Design review of a nanobody against a peptidylprolyl isomerase

Target sequence: MGVTKETITPGNGTNYPKPGDTVTMHYTGTLENGKKFDSSRDRNEYFVTKIGVGKVIKGWDEGVPQMSLGERAKLTITPDYGYGAAGVGNGLIPGNATLIFDVELIKIN

Starting nanobody (VHH) sequence: QVQLQESGGGLVQPGGSLRLSCAASGTAIDSYGYGWYRQAPGKERELVASINILLFTYYAESVEGRFTISRDNVKNTLYLQMNSLKPEDTAMYYCRDSEYGSWGQGTQVTVSS

Folding the sequences together gives this model.
Amino acid sequence: MGVTKETITPGNGTNYPKPGDTVTMHYTGTLENGKKFDSSRDRNEYFVTKIGVGKVIKGWDEGVPQMSLGERAKLTITPDYGYGAAGVGNGLIPGNATLIFDVELIKIN
Amino acid sequence: QVQLQESGGGLVQPGGSLRLSCAASGTAIDSYGYGWYRQAPGKERELVASINILLFTYYAESVEGRFTISRDNVKNTLYLQMNSLKPEDTAMYYCRDSEYGSWGQGTQVTVSS
């Protein structure tokens, strides 16, 4: 299962992040029931990370490289590609939760 | 209001290791993002590592592969494991939460033979 990407706004269709690339993004994360657990947009601050190298959850490491520059997409992430049975955030994300991320790929490197 | 107390610094030889601790009170450690910062004498304070509420991590290029940020929810404590220490890592180290931004007193790390 893992991660499924559904495009909201197409990117340029040519520039895709590779493992180790630095990506600049916005994201909003929700549970299947619609409860928001985090958003870079609420902080009005871009999120910057290296992708494909284990600095984020597996669903992002595999899902974000499927996005081209400028794309906004929904990533649906199964628990095993997210936080598993343990969850995170002292119950913010419960165990065995499917995660939905509205992500936007703003910059590569 | 979150209160943060750093500890675990000390004198260590090059190539050695230290683990810094940042004890949190006033809230659960996993309710916010956190970062470790450092400041050497005469230099600007720089972000060394951070971990957000989702456990997404960031590391400065100078420490990549040598330092690991983590947290222990039971002990309500943020950690910075520092391996393969170099003299350039000598600095006062601070932890800071992403929400409130107050600085503590810090803990001194000195890497010297």

The target site drew on strand residues Tyr27, Phe37, Asp38, Phe47, Val48 and Phe101, helical residues Arg43, Trp60 and Tyr83, and loops including Glu45, Lys55 to Ile57, Val88 to Asn90, and Leu92. Residues are numbered sequentially along each chain, not by an antibody scheme. All structures and binding effects here came from computation, not experiment. The starting nanobody, which had no reliably modelled pose, was the first running best.

1. For Ala28His and Asp30Tyr in CDR1, with Leu54Glu in CDR2, the predicted change in binding was a decrease. Neither this mutant nor its parent had a dependable pose, so contacts could not explain the result. The starting sequence was kept.

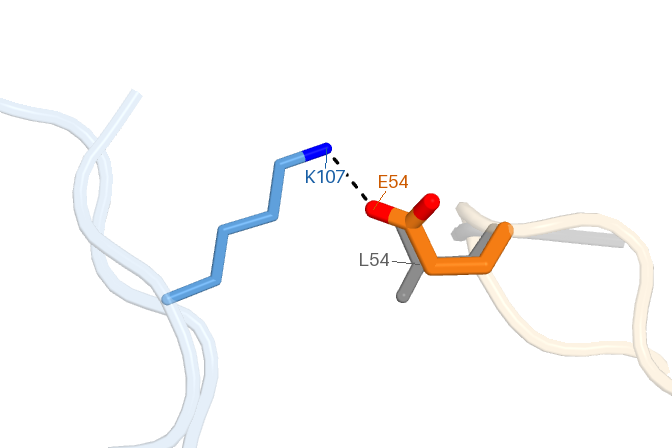
Leu54Glu near target Lys107, with the old binder laid onto the new pose, the old side chain gray, the new one orange and target residues blue. Here and below, any dashes link polar atoms that lie close in one sampled model; a bond that most other predictions lack is treated as absent in the text.

2. The Phe56Trp mutant, changed in CDR2, was expected to bind more tightly than the running best. A credible pose emerged, with binder Trp56 nestled against target Tyr27, Phe47, Val56, Trp60 and Phe101 and hydrogen bonded to target Tyr83. The larger indole probably filled this hydrophobic pocket better, and it offered an NH donor that phenylalanine lacks. This became the running best.

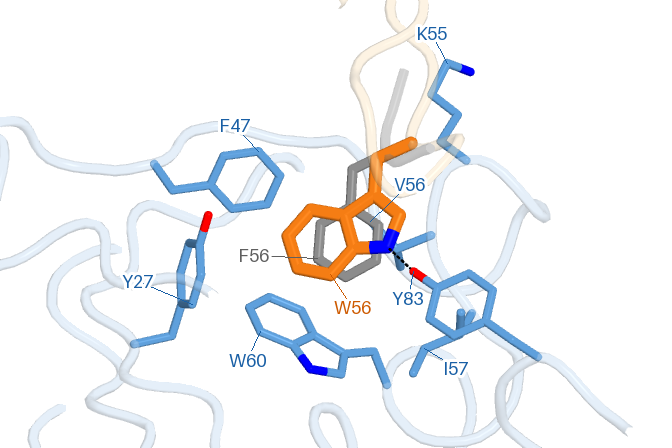
Phe56Trp among target Tyr27, Phe47, Val56, Trp60 and Tyr83.

3. Ser31Tyr, Trp56His and Tyr59Trp were modelled together and appeared to impair binding severely. Binder Ser31 had grazed target Asn90, binder Tyr59 had leaned on target Lys55, and binder Trp56 had occupied the pocket. The mutant could not be placed reliably and was dropped. A smaller, more polar histidine plausibly suited the pocket poorly, though the other changes may have contributed.

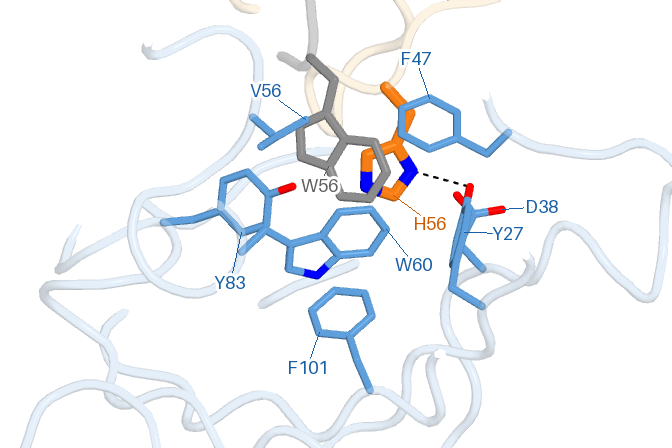
Trp56His with target Tyr27, Phe47, Trp60, Tyr83 and Phe101.

4. According to the structural model, Tyr58Met in CDR2 decreased binding. Binder Tyr58 had made no lasting contact with the target, yet the pose became uncertain once it was replaced. The contacts did not explain this, and the running best stood.

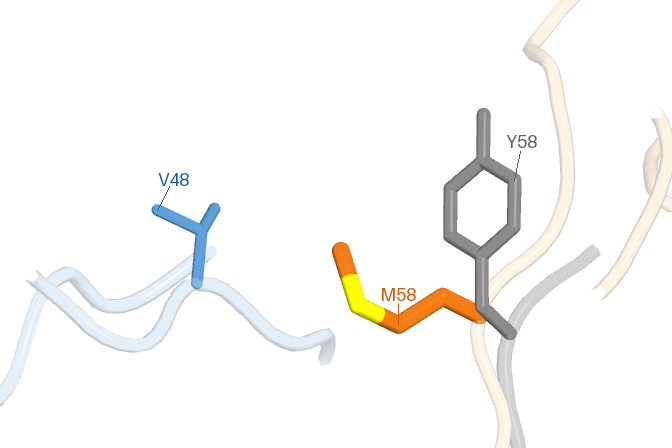
Tyr58Met beside target Val48.

5. For Tyr58Met with Ser98Tyr in CDR3, predicted binding was greatly improved relative to the running best. Neither position had held a steady contact before. Now, in a shifted pose, binder Met58 lay against target Phe47 and Val48, and binder Tyr98 against target Arg43. Binder Ser31 gained a hydrogen bond to target Asn90, binder Tyr32 met target Leu92, and the framework's Tyr37 hydrogen bonded to target Glu45. In exchange, binder Leu54 left target Asp38, binder Trp56 left target Tyr27, and binder Thr57 lost its backbone-to-backbone hydrogen bond with target Lys55.

Since Tyr58Met alone had fared worse, adding Tyr98 made the difference, perhaps by supporting a pose in which the flexible methionine could reach a hydrophobic patch. Ser98Tyr was not tested alone. Both changes were carried forward.

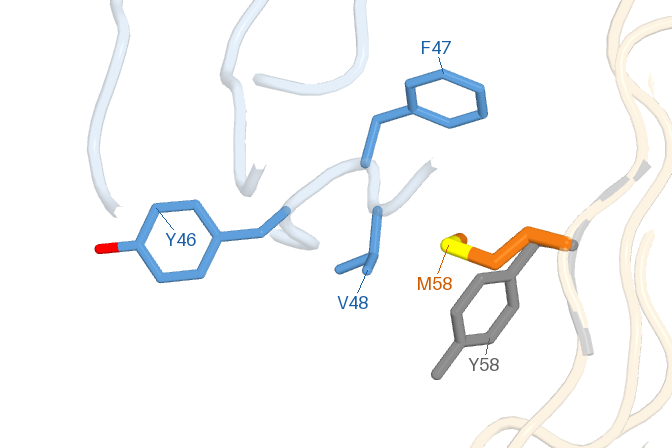
Tyr58Met beside target Tyr46, Phe47 and Val48, with the old binder laid onto the new pose.

6. For Ser31Ile, Ile53Phe and Arg96Tyr, the computed change in binding was a large decrease. Binder Ser31 had hydrogen bonded to target Asn90, binder Ile53 had fitted against target Phe37, Asp38, Gly89 and Leu92, and binder Arg96 had formed a salt bridge with target Glu45. No trustworthy pose remained. The lost hydroxyl, the bulky ring or the lost charge could each have been responsible, and none of the changes was kept.

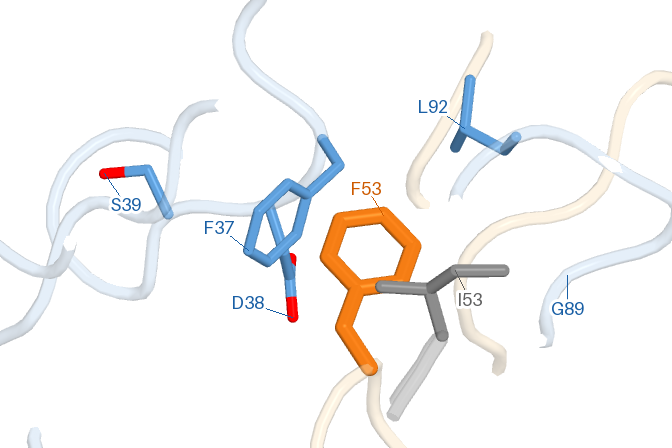
Ile53Phe with target Phe37, Asp38, Gly89 and Leu92, the mutant laid onto the earlier design's pose.

7. The Trp56Phe mutant was expected to bind far less tightly than the running best. Binder Phe56 still touched target Phe47, Val56, Ile57 and Trp60, but it neither reached target Phe101 nor hydrogen bonded to target Tyr83. Binder Asp30 also slipped off target Asn90. This single change suggested that the pocket rewarded the indole's size and donor beyond aromatic character alone. Trp56 stayed.

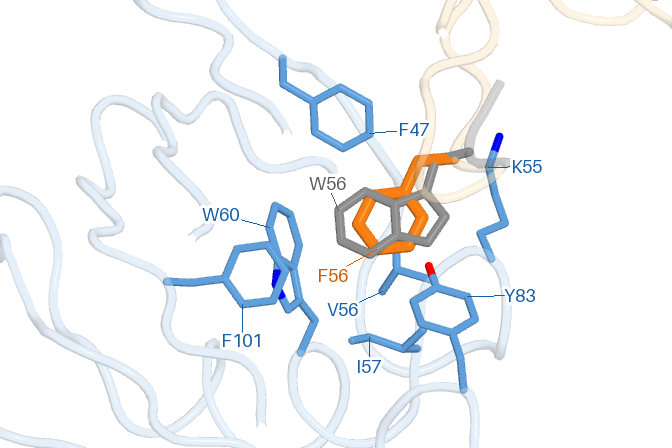
Trp56Phe among target Phe47, Val56, Ile57, Trp60, Tyr83 and Phe101.

8. Modelled next were Asp30Met, Ser31Asn and Tyr98Phe, which appeared to weaken binding sharply. Binder Asp30 and Ser31 had both engaged target Asn90, and binder Tyr98 had rested on target Arg43. The mutant had no convincing pose and was set aside. Longer side chains may have crowded the Asn90 loop, or the tyrosine hydroxyl may have mattered, but these effects could not be separated.

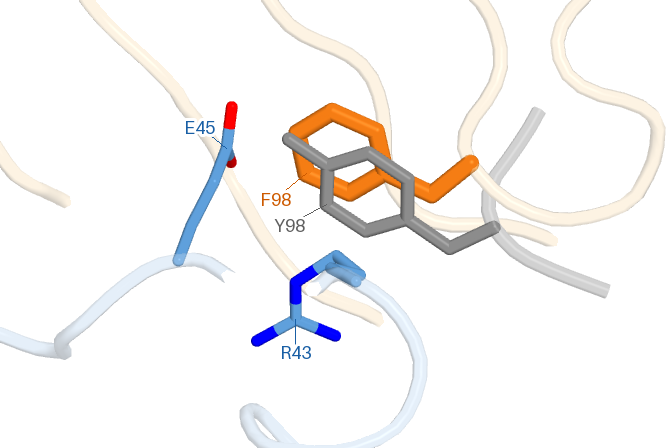
Tyr98Phe near target Arg43 and Glu45.

9. According to the structural model, Met58Tyr with Tyr98Phe greatly decreased binding. Binder position 58 lost target Phe47 and Val48, and position 98 lost target Arg43. The pose moved, restoring the contacts with target Asp38, Tyr27 and Lys55 given up in mutant 5, while binder Tyr32 left target Leu92 and binder Tyr37 left target Glu45. The older arrangement had apparently returned, which supported the value of Met58 and Tyr98 as a pair. Both were retained.

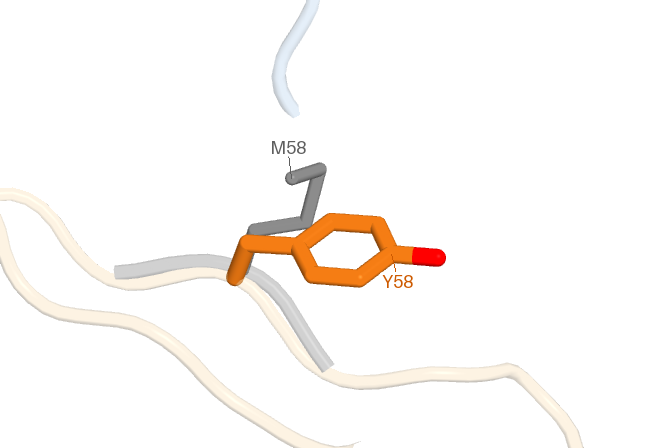
Met58Tyr, with the old binder laid onto the new pose and no target residue near enough to draw.

10. For Asp30Ser with Trp56Asp, predicted binding was much weakened relative to the running best. Binder Asp30 had touched target Asn90 and binder Trp56 had filled the pocket, but the mutant lacked a well-defined pose. Burying a small carboxylate among hydrophobic side chains is costly, making Trp56Asp the likelier cause, though it was not isolated. The mutant was discarded.

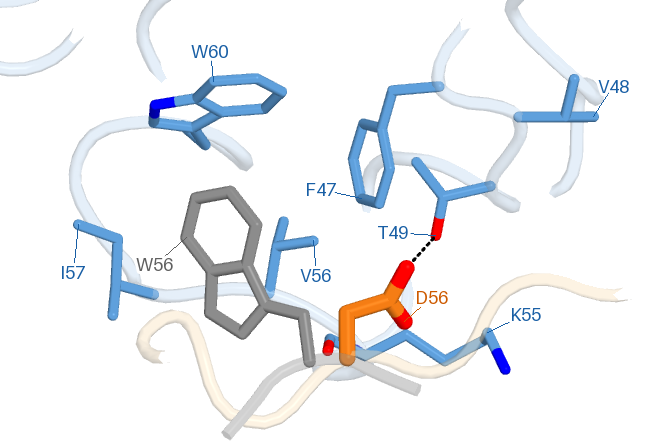
Trp56Asp with target Phe47, Val56, Ile57 and Trp60.

11. For Trp56Val, the predicted change in binding was a steep decrease, and the pose was no longer reliable. Valine is hydrophobic but presumably too short to span the pocket from target Phe47 to Phe101, and its side chain cannot hydrogen bond to target Tyr83. The running best was unchanged.

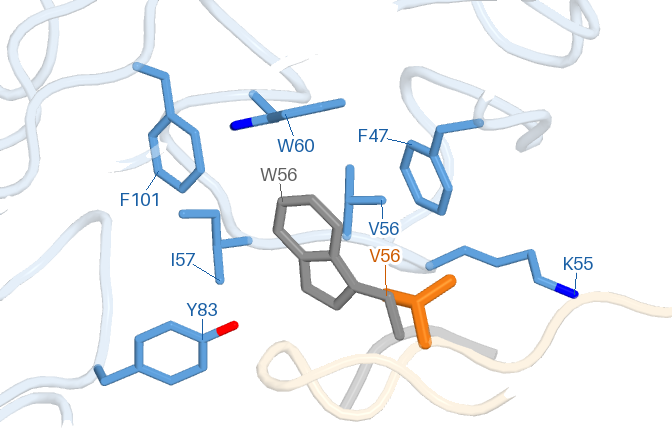
Trp56Val among target Phe47, Val56, Trp60, Tyr83 and Phe101.

12. The mutant carrying Asn52Trp, Ile53His and Tyr98Met was expected to bind much less tightly than the running best. Binder Asn52 had hydrogen bonded to target Tyr27, binder Ile53 had covered target Phe37 and Leu92, and binder Tyr98 had met target Arg43. No clear pose survived. Rings at adjacent CDR2 positions may have crowded the site, but the loss of Tyr98 could also have been responsible. The changes were dropped.

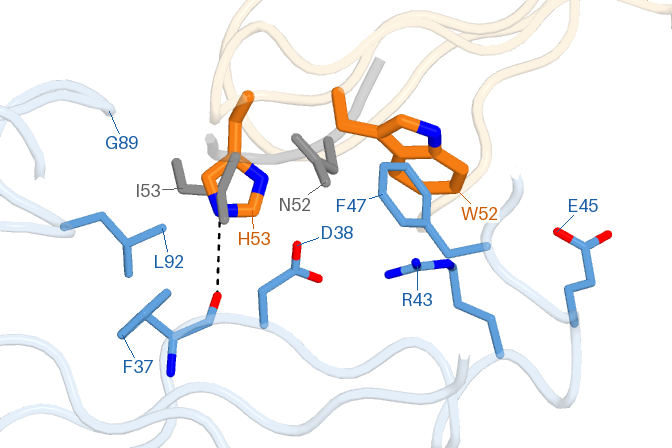
Ile53His and Asn52Trp with target Phe37, Asp38, Arg43, Phe47 and Leu92.

13. The change modelled here was Thr57Ile in CDR2, and it appeared to enhance binding. Neither side chain engaged the target steadily, and binder Asp30 lost its packing against target Asn90, so the contacts did not account for the gain. An effect on the loop's conformation was possible but unproven. This became the running best.

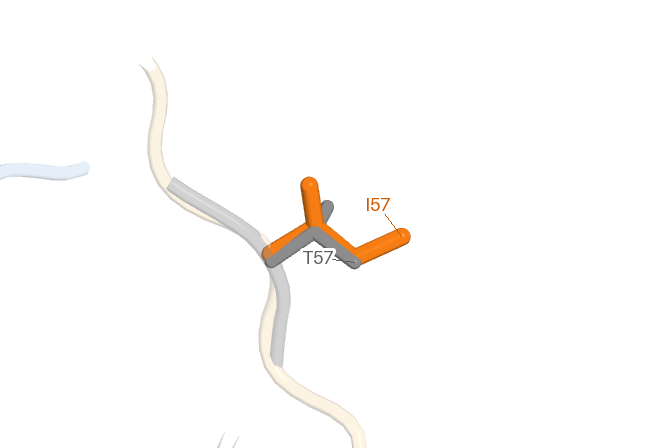
Thr57Ile, with no target residue near enough to draw.

14. According to the structural model, Ser31Asp, Asn52Arg and Leu54Tyr together reduced binding heavily. Binder Ser31 and Asn52 had hydrogen bonded to target Asn90 and Tyr27, respectively. Binder Leu54 had sat against target Phe37, Tyr83 and Phe101, with a backbone hydrogen bond to that tyrosine. The mutant had no secure pose, perhaps because new charge and bulk disturbed a close fit, and it was not kept.

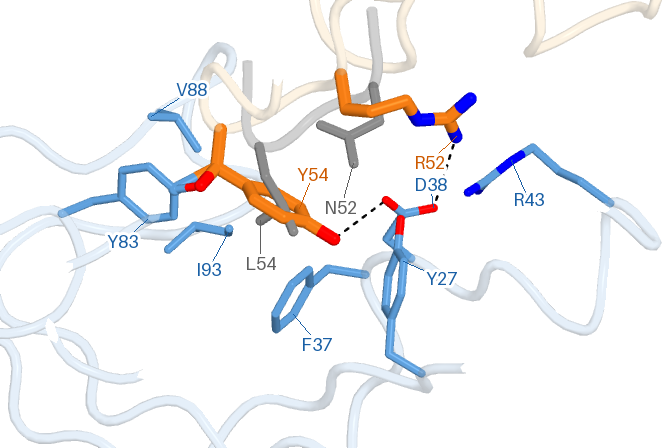
Leu54Tyr and Asn52Arg with target Tyr27, Phe37, Asp38, Arg43 and Tyr83.

15. For Trp56Phe, Ile57Thr and Met58Tyr, predicted binding was far weaker than for the running best. These reversions removed the indole from the pocket and the methionine from target Phe47 and Val48, while binder Ile57 had no steady contact to lose. The pose became doubtful, as at the start. Mutants 7 and 13 suggested that at least the first two reversions were unfavorable. The running best stood.

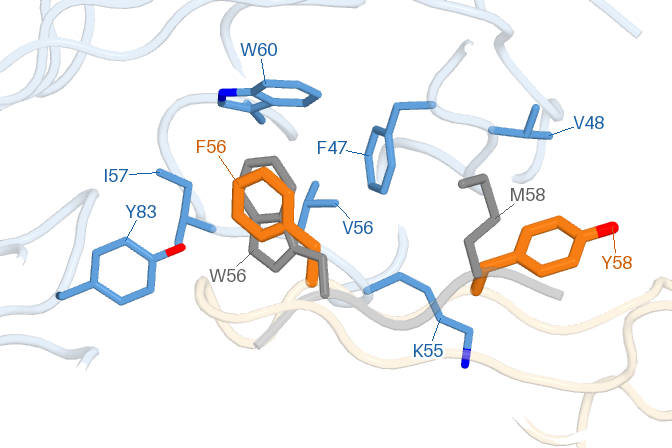
Trp56Phe and Met58Tyr with target Phe47, Val48, Val56, Trp60 and Tyr83.

16. For Asp30Ser, Ser31Thr and Leu55Glu, the computed change in binding was an increase. Binder Ser30 and Thr31 each hydrogen bonded to target Asn90, as their predecessors did, and Thr31 also reached target Leu92, plausibly through its added methyl. Binder Glu55 lay against target Val88 as the leucine had, while binder Ile53 lost touch with target Gly89. No single change could be credited, and all three were kept.

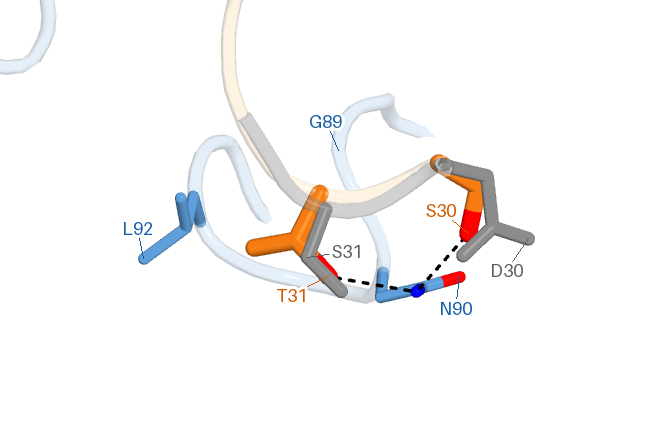
Ser31Thr and Asp30Ser beside target Gly89, Asn90 and Leu92.

Mutant 16 was the best design overall, with a confidently modelled interface and far better predicted binding than the start. It carried Asp30Ser, Ser31Thr, Leu55Glu, Phe56Trp, Thr57Ile, Tyr58Met and Ser98Tyr.

Final sequence: QVQLQESGGGLVQPGGSLRLSCAASGTAISTYGYGWYRQAPGKERELVASINILEWIMYAESVEGRFTISRDNVKNTLYLQMNSLKPEDTAMYYCRDYEYGSWGQGTQVTVSS

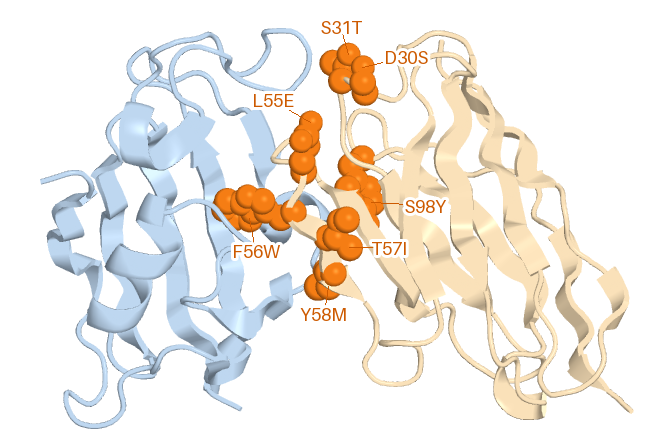
The whole final complex, with the target pale blue, the binder pale orange and side chains that differ from the start as orange spheres.

Above all, the predictions favored tryptophan at binder position 56, filling the target pocket of Phe47, Val56, Ile57, Trp60 and Phe101 and hydrogen bonding to Tyr83. Beside it, the modelled interface used aliphatic binder Ile53 and Leu54 against target Phe37, and compact, polar binder Asn52 against target Tyr27. Binder Met58 on target Phe47 and Val48 was favored when paired with binder Tyr98 on target Arg43.

At the edges, the predictions favored small hydrogen-bonding side chains at binder positions 30 and 31 for target Asn90. The best models also kept binder Tyr32 on target Leu92 and binder Tyr37 on target Glu45. Glutamate was accommodated at binder position 55, and isoleucine was preferred to threonine at 57 for unclear reasons.

The predictions argued most clearly against smaller side chains at binder position 56, and against introducing Met58 alone. Bulkier residues at binder positions 52 to 54, and replacements for binder Arg96 or Tyr98, also fared poorly, but only in combined mutants, so those cautions were less certain.